The nanobody covers a mostly helical surface of chemosensory protein 2 from Tetrastichinae, where nonpolar side chains lie among lysines, acidic residues and a short stretch of loop. All structures and binding effects described here are computed, not measured.

Target: MKVILFVFLAFYAVAAEQLYSDQYDYVDVSKILSDDALREEYYNCYMGTSPCLTADAQYFKEILPEAALTKCVKCTDKQKDNFQKIATWFTKNQPEKWDAYTKKAVEIYNQSQKAPE

Starting nanobody: QVQLVESGGGLVQPGGSLRLSCAASGFTISDKFMSWVRQAPGEGFEWVSSISVRGNKDDGDSAKGRFTTSRDDAKNTLYLQMSNLQPEDTGVYYCATFDISPDSGPGFSWGQGTQVTVSS

Here is the predicted structure of the unmutated complex.
Amino acid sequence: MKVILFVFLAFYAVAAEQLYSDQYDYVDVSKILSDDALREEYYNCYMGTSPCLTADAQYFKEILPEAALTKCVKCTDKQKDNFQKIATWFTKNQPEKWDAYTKKAVEIYNQSQKAPE
Amino acid sequence: QVQLVESGGGLVQPGGSLRLSCAASGFTISDKFMSWVRQAPGEGFEWVSSISVRGNKDDGDSAKGRFTTSRDDAKNTLYLQMSNLQPEDTGVYYCATFDISPDSGPGFSWGQGTQVTVSS
Repeated sequence: MKVILFVFLAFYAVAAEQLYSDQYDYVDVSKILSDDALREEYYNCYMGTSPCLTADAQYFKEILPEAALTKCVKCTDKQKDNFQKIATWFTKNQPEKWDAYTKKAVEIYNQSQKAPE
Repeated sequence: QVQLVESGGGLVQPGGSLRLSCAASGFTISDKFMSWVRQAPGEGFEWVSSISVRGNKDDGDSAKGRFTTSRDDAKNTLYLQMSNLQPEDTGVYYCATFDISPDSGPGFSWGQGTQVTVSS
């Protein structure tokens, strides 16, 4: 009995998926995290409570919710490292802000999955 | 290593109730934001309910007033109490937490899920 399995078409589609743009991978996340005012500015931009003041902040605001919910599968190696640094810093130093951001990321991702008909 | 195992799903009639469980290992659930997420067939993930590190609970819009997340720290287990279930609540339910383990990469980890089906 010969059975043709079509089970892994989703796997092939994932393998063909394009990574996020590396155009802002030069940004020094450690420097942002160490500067209280700059860190808060980026955080508020990602939370949507203040405008994003730089093009890199706007770009990462747009992709980070998907990255968080998909285990950073479309991230460059630098983006994975940077996201790990951010998550580690907030979990250790400001866990309630981290809770708020991860909840926000889930909400944004949910809304993006409910595209208008 | 973060591991999450969901259970307690099944077939229920509209208006019925279910209690889902999520057994966690590799971390302490009271140290992390924990959430319940669901996926209906052919749709994306929908955040349903959550509990913060400090124990503050929050429901998503579709679960408003019907679902309650709780945890048992001694058993390292998260629960979702669902009431007044409707057919649109049908889907696979996952518990999730943000995983910062260096080996797995940054992002939410979740288990295999548990199927909830609401049908007469």

Numbering runs sequentially along each chain rather than following an antibody scheme. At the outset, the binder's CDR3 lies against target Ala68, Lys71, Cys72 and Phe83, while CDR1 and CDR2 face the helix bearing target Glu96, Asp99 and Lys103. Every swap is made in the binder, on the baseline, meaning the best design so far.

## Mutant 1: positions 52 and 58

The p.Ser52Asn, p.Asp58Ser mutant seems, by prediction, to bind more strongly than the starting design. In CDR2, Asn52 packs against target Pro95, and binder Asn56 gains a hydrogen bond to target Glu96. Ser58 gives up a salt bridge to target Lys103 but also removes a negative charge near target Glu107. Either swap could be responsible, and both enter the baseline.

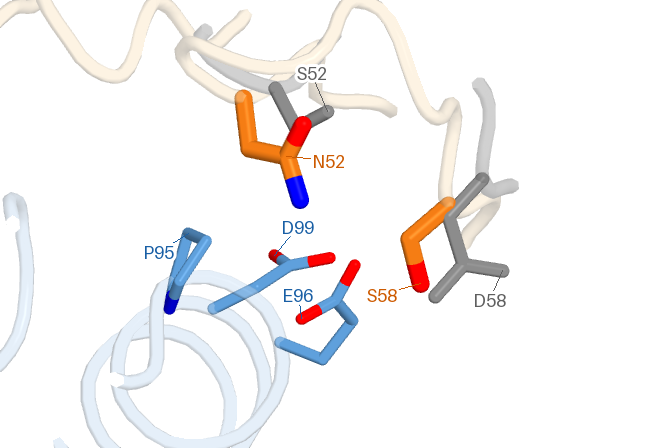
The p.Ser52Asn and p.Asp58Ser swaps near target Pro95, Glu96 and Asp99, with old side chains gray, new ones orange and target residues blue. The close-ups each come from a single predicted structure, whose polar contacts are dashed; some don't hold up in repeat predictions, and the text doesn't count them.

## Mutant 2: positions 54 and 104

With p.Arg54Val and p.Ser104Gln, predicted binding comes out weaker than the baseline's. Val54 still rests on target Pro95 but cannot replace arginine's salt bridge to Glu96. In CDR3, Gln104 only grazes target Lys71, to which serine hydrogen-bonds. Either polar loss could matter.

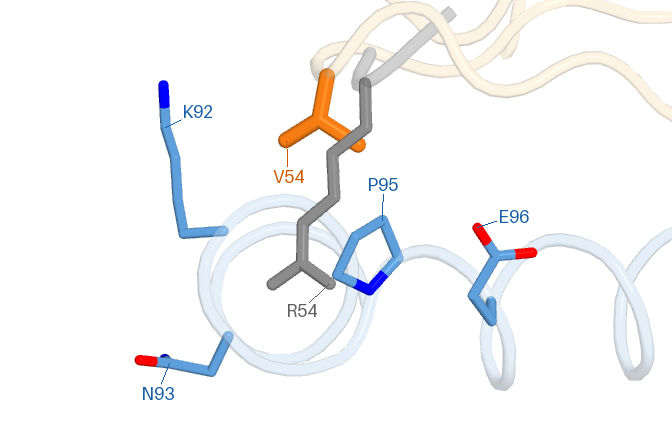
The p.Arg54Val swap beside target Asn93, Pro95 and Glu96.

## Mutant 3: positions 106 and 107

Carrying p.Pro106Val and p.Gly107Met, the binder is expected to bind far less readily. In the baseline, Pro106 nestles against target Cys72, Lys80, Phe83 and Gln84, with a main-chain hydrogen bond to Cys72. The mutant has no reliable pose, so disruption of this CDR3 segment is only an inference.

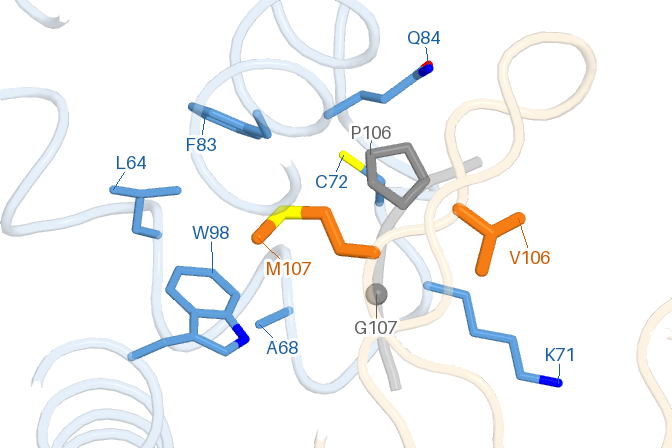
The p.Pro106Val and p.Gly107Met swaps near target Ala68, Lys71, Cys72 and Phe83.

## Mutant 4: positions 32 and 105

For p.Lys32Arg with p.Gly105Pro, modelled binding improves. Position 32 in CDR1 makes no lasting target contact in either form. Pro105 keeps glycine's backbone hydrogen bond to target Lys71 and adds packing against it, while binder Ile100 gains packing on target Ala87 and Thr88. Proline may steady the loop, though it is not tested alone. Both swaps are kept.

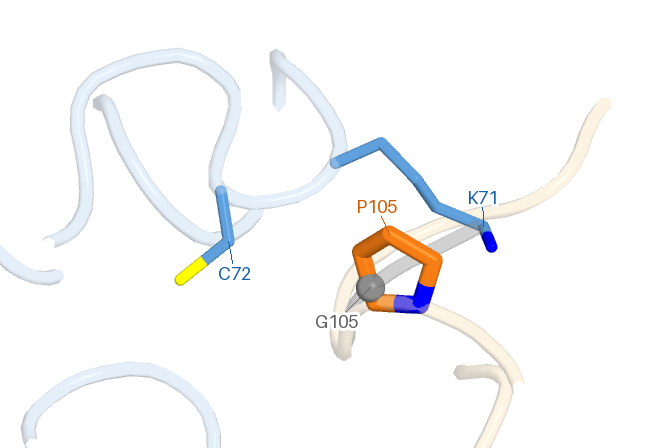
The p.Gly105Pro swap beside target Lys71 and Cys72.

## Mutant 5: positions 33 and 100

The predicted grip of the p.Phe33Lys, p.Ile100Tyr mutant is about the same as the baseline's. Lys33 retains contact with target Asp99 and hydrogen-bonds to its backbone, but loses the ring's packing on target Trp98 and Thr102. Tyr100 extends to target Thr91, while CDR2 sheds some contacts. Gains and losses may cancel, and neither swap is kept.

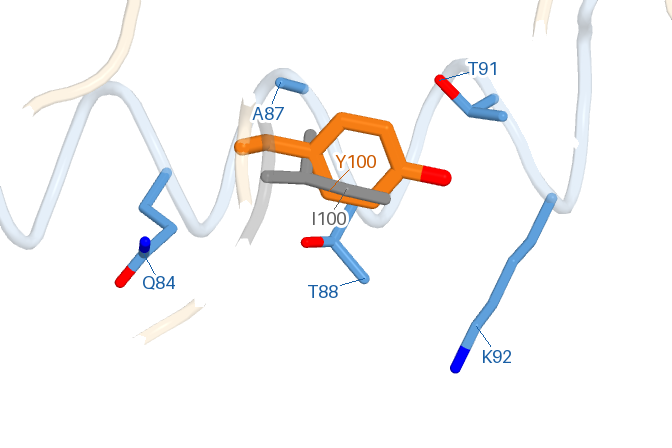
The p.Ile100Tyr swap against target Gln84, Ala87, Thr88 and Thr91.

## Mutant 6: positions 52 and 54

In the calculation, the p.Asn52Ser, p.Arg54Gly mutant seems to bind less strongly than the baseline. Both positions let go of target Pro95, and Arg54's salt bridge to Glu96 and hydrogen bond to the Asn93 backbone disappear. Binder Val53 loses its packing too, suggesting that these small residues leave CDR2 poorly anchored.

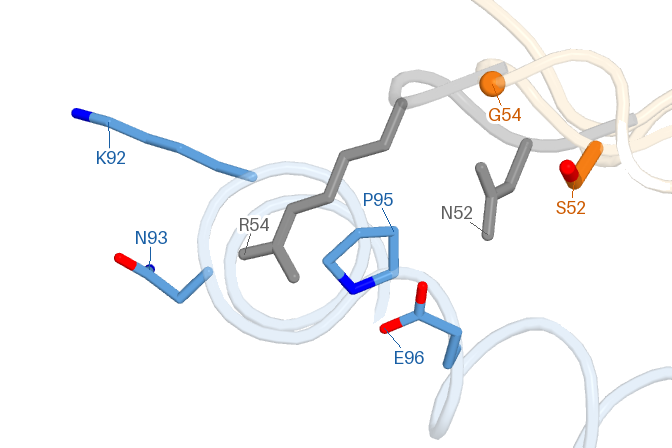
The p.Asn52Ser and p.Arg54Gly swaps near target Asn93, Pro95 and Glu96.

## Mutant 7: positions 56 and 106

With p.Asn56His and p.Pro106Glu, computed binding comes out far weaker. No trustworthy pose emerges, so the new contacts are unknown. The swaps replace an asparagine that hydrogen-bonds to target Glu96 and put a charge where proline meets target Phe83, plausibly an unwelcome setting for a carboxylate.

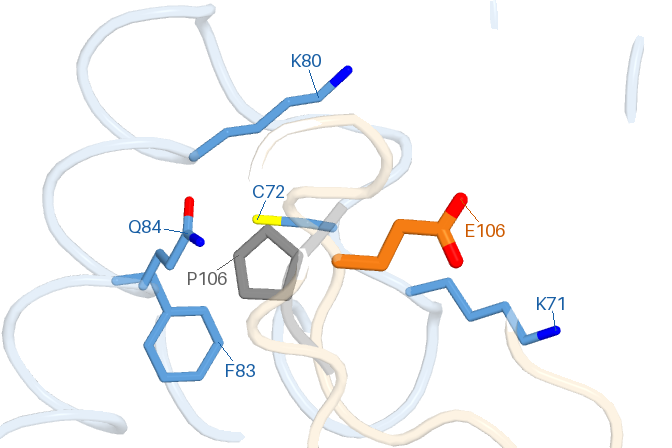
The p.Pro106Glu swap near target Cys72, Lys80, Phe83 and Gln84.

## Mutant 8: position 33

Given p.Phe33Pro alone, the binder is predicted to bind about as before. Proline makes only glancing contact with target Thr91, Trp98 and Asp99, so phenylalanine's packing on Trp98, Asp99 and Thr102 apparently brings little net benefit. The baseline stands.

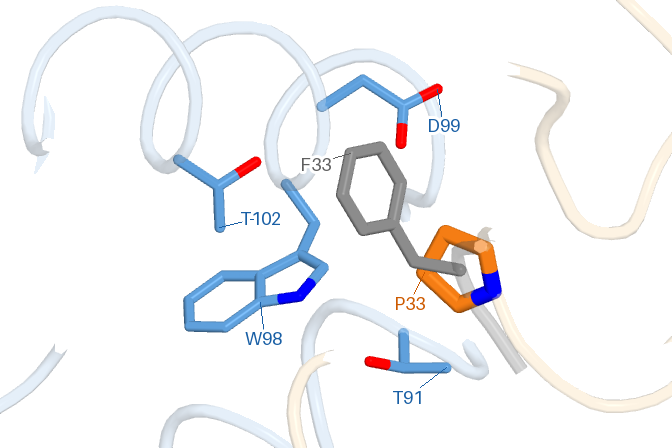
The p.Phe33Pro swap facing target Thr91, Trp98, Asp99 and Thr102.

## Mutant 9: positions 50 and 107

For p.Ser50Met with p.Gly107Ala, modelled binding stays essentially unchanged. Met50 reaches from CDR2 to target Asp99 and Lys103, and Ala107 packs against target Ala68 and Lys71. However, the binder's own Asp99 loses its salt bridge to Lys71, perhaps offsetting the added packing. Neither swap is carried forward.

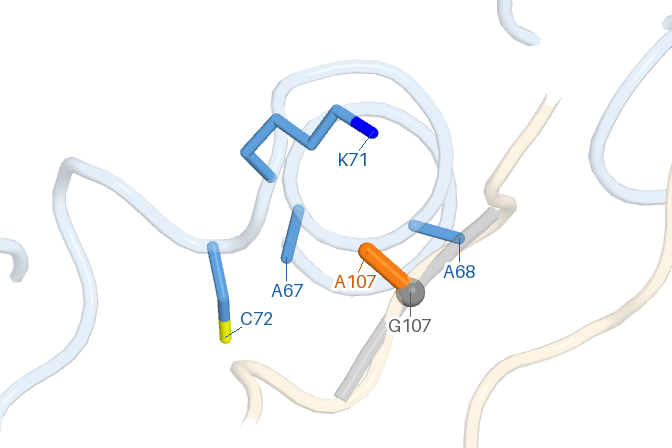
The p.Gly107Ala swap beside target Ala67, Ala68 and Lys71.

## Mutant 10: positions 100 and 106

The p.Ile100Asp, p.Pro106Ala mutant's computed grip is far looser than the baseline's. Asp100 keeps the backbone hydrogen bond to target Gln84 but not the packing on Ala87 and Thr88. Ala106 still touches target Phe83 and Gln84, yet parts from Cys72 and Lys80. Both swaps remove nonpolar surface from CDR3, a likely cost.

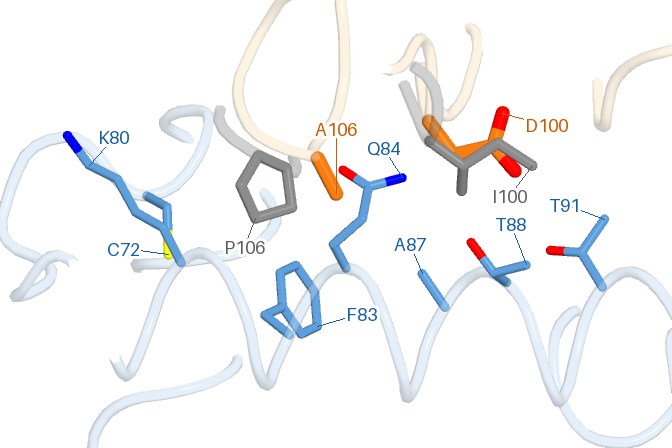
The p.Ile100Asp and p.Pro106Ala swaps near target Cys72, Phe83, Gln84 and Ala87.

## Mutant 11: position 33

The p.Phe33Ser mutant seems to bind more strongly in the model. Serine exchanges the ring's packing for a hydrogen bond to target Asp99. Since proline is neutral here, merely removing the ring seems insufficient; a small hydroxyl side chain probably suits the neighbouring carboxylate. Ser33 joins the baseline.

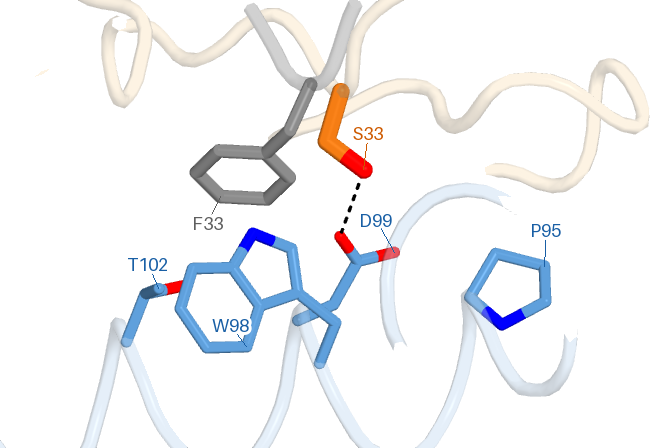
The p.Phe33Ser swap beside target Trp98, Asp99 and Thr102.

## Mutant 12: positions 104 and 106

With p.Ser104Ile and p.Pro106Gly, predicted binding comes out much weaker. Gly106 preserves the main-chain bond to target Cys72 but none of proline's packing, and binder positions 104 and 105 stop hydrogen-bonding to target Lys71. The Cys72 bond alone apparently cannot make up for these losses.

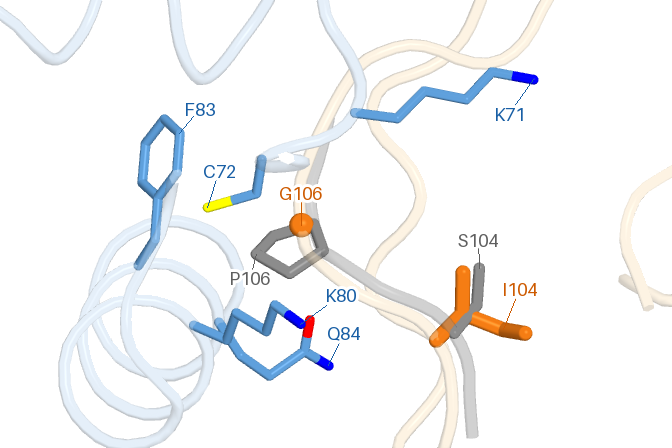
The p.Ser104Ile and p.Pro106Gly swaps near target Lys71, Cys72, Lys80 and Phe83.

## Mutant 13: position 107

Bearing only p.Gly107His, the binder is expected to bind far less readily. Histidine presses against target Lys71, which loses its salt bridge to binder Asp99 and its hydrogen bond to binder Ser104. The ring probably crowds out the lysine's polar partners. Alanine also costs that salt bridge, but is tolerated alongside Met50, so size appears to matter.

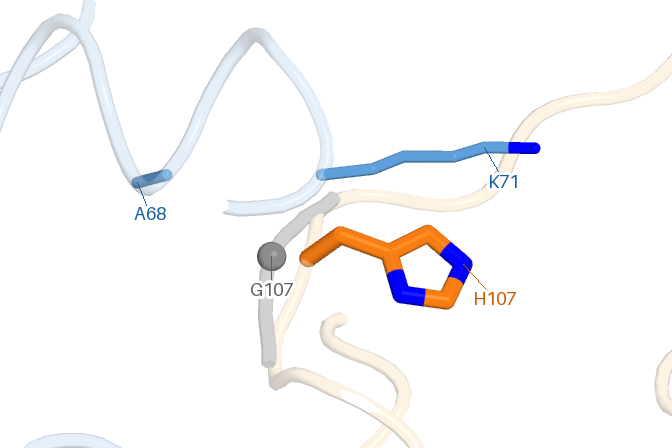
The p.Gly107His swap beside target Ala68 and Lys71.

## Mutant 14: positions 50 and 109

For p.Ser50Thr with p.Ser109Asp, computed binding improves. Thr50 packs against target Asp99, which serine hardly reaches. In CDR3, Asp109 turns a hydrogen bond to target Lys71 into a salt bridge, giving the lysine another acidic partner. Both changes are plausible contributors, and both are carried forward.

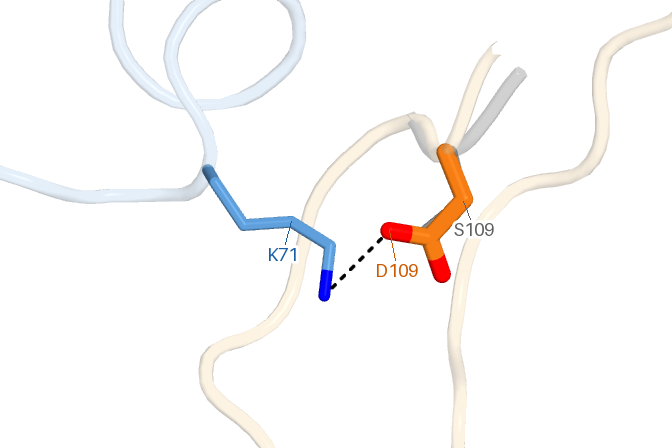
The p.Ser109Asp swap beside target Lys71.

## Mutant 15: positions 33 and 109

The predicted grip of the p.Ser33Phe, p.Asp109Ser mutant is far looser than the baseline's. These reversions remove Ser33's hydrogen bond to target Asp99 and reduce Asp109's salt bridge with target Lys71 to a hydrogen bond. Binder Thr50 also loses its packing. The result supports the polar pairings without separating their contributions.

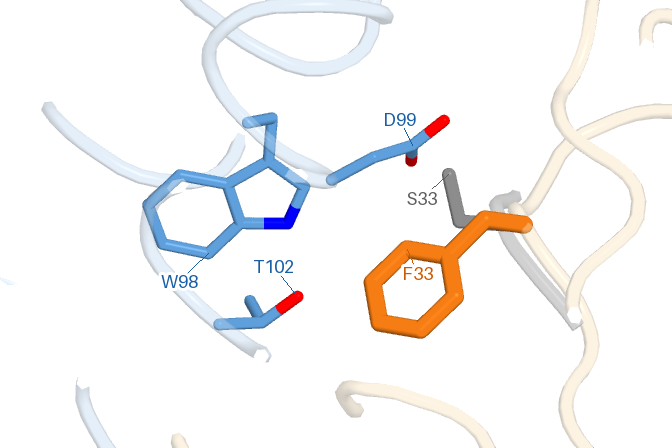
The p.Ser33Phe swap facing target Trp98, Asp99 and Thr102.

## Mutant 16: positions 105 and 107

By prediction, the p.Pro105Ser, p.Gly107Tyr mutant seems to bind much less strongly. Tyr107 lies against target Lys71, whose salt bridges to binder Asp99 and Asp109 vanish. Ser105 trades its backbone bond to Lys71 for contact with target Lys80, and binder Pro106 loses its bond to target Cys72. This resembles the histidine result, although Ser105 may share the blame.

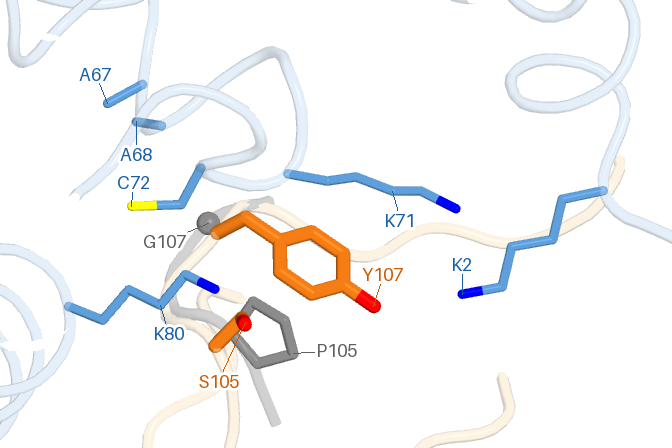
The p.Pro105Ser and p.Gly107Tyr swaps near target Ala68, Lys71, Cys72 and Lys80.

## Mutant 17: position 98

With p.Phe98Pro, modelled binding comes out weaker. The binder's CDR3 phenylalanine spans a hydrophobic patch formed by target Ala68, Phe83, Ala87 and Trp98. Proline reaches only the tryptophan, presumably leaving the patch underfilled.

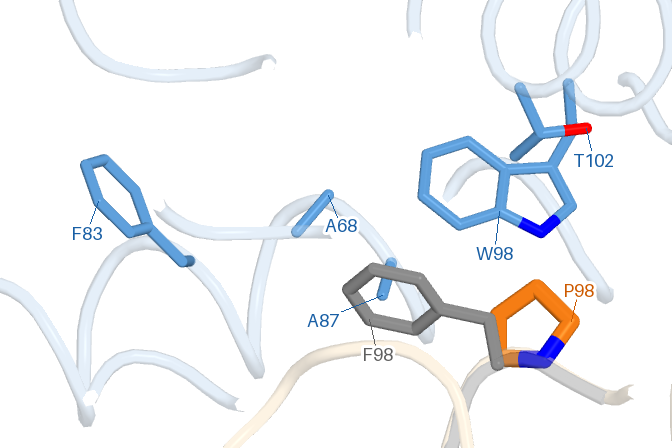
The p.Phe98Pro swap facing target Ala68, Phe83, Ala87 and Trp98.

## Mutant 18: positions 98 and 108

Carrying p.Phe98Ile and p.Phe108Tyr, the binder is predicted to bind less readily. Ile98 covers much of the same patch but misses target Ala68. Tyr108 adds hydrogen bonds to target Trp98 and Thr102 while losing packing on Leu69. The new bonds apparently fail to repay the lost nonpolar fit, though neither swap is isolated.

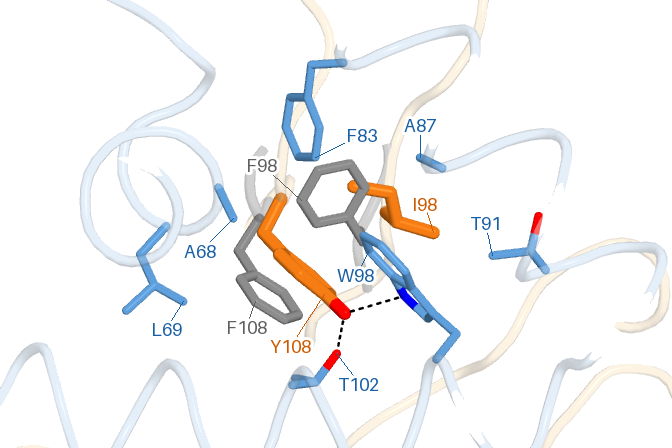
The p.Phe98Ile and p.Phe108Tyr swaps among target Ala68, Leu69, Phe83, Trp98 and Thr102.

## The resulting design

The best design is mutant 14, combining p.Lys32Arg, p.Phe33Ser, p.Ser50Thr, p.Ser52Asn, p.Asp58Ser, p.Gly105Pro and p.Ser109Asp. It is predicted to bind far better than the starting nanobody, with a confidently modelled interface.

Final nanobody: QVQLVESGGGLVQPGGSLRLSCAASGFTISDRSMSWVRQAPGEGFEWVSTINVRGNKSDGDSAKGRFTTSRDDAKNTLYLQMSNLQPEDTGVYYCATFDISPDSPPGFDWGQGTQVTVSS

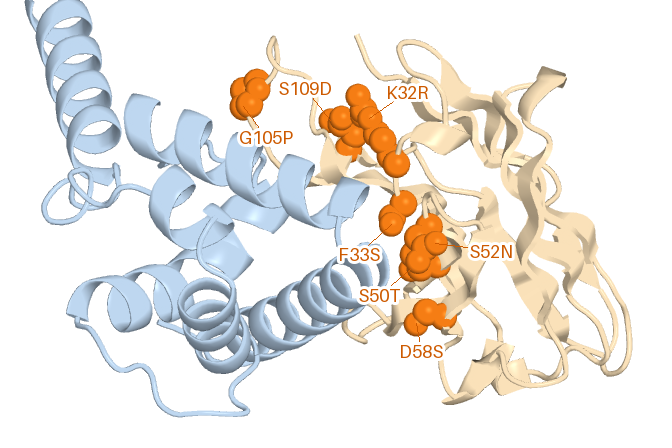
The whole final complex, with the target pale blue, the binder pale orange and side chains that differ from the start as orange spheres.

The predictions favor a nonpolar CDR3 core flanked by matched polar contacts. Binder Phe98 and Phe108 cover the surface around target Ala68, Ile100 rests on target Ala87, and Pro106 fits against target Cys72 and Phe83. Every mutant lacking Pro106 fares far worse, although each carries another swap too.

Around target Lys71, they favor acidic side chains at binder positions 99 and 109, with Ser104, Pro105 and a small residue at 107. Across the interface, target Asp99 suits small hydroxyl-bearing residues, Ser33 and Thr50, while target Pro95 and Glu96 suit CDR2's Asn52, Arg54 and Asn56. The changes to avoid, on these predictions, are bulk at 107, a smaller side chain at 98, replacement of Pro106, and loss of the binder's polar partners for target Lys71, Glu96 and Asp99.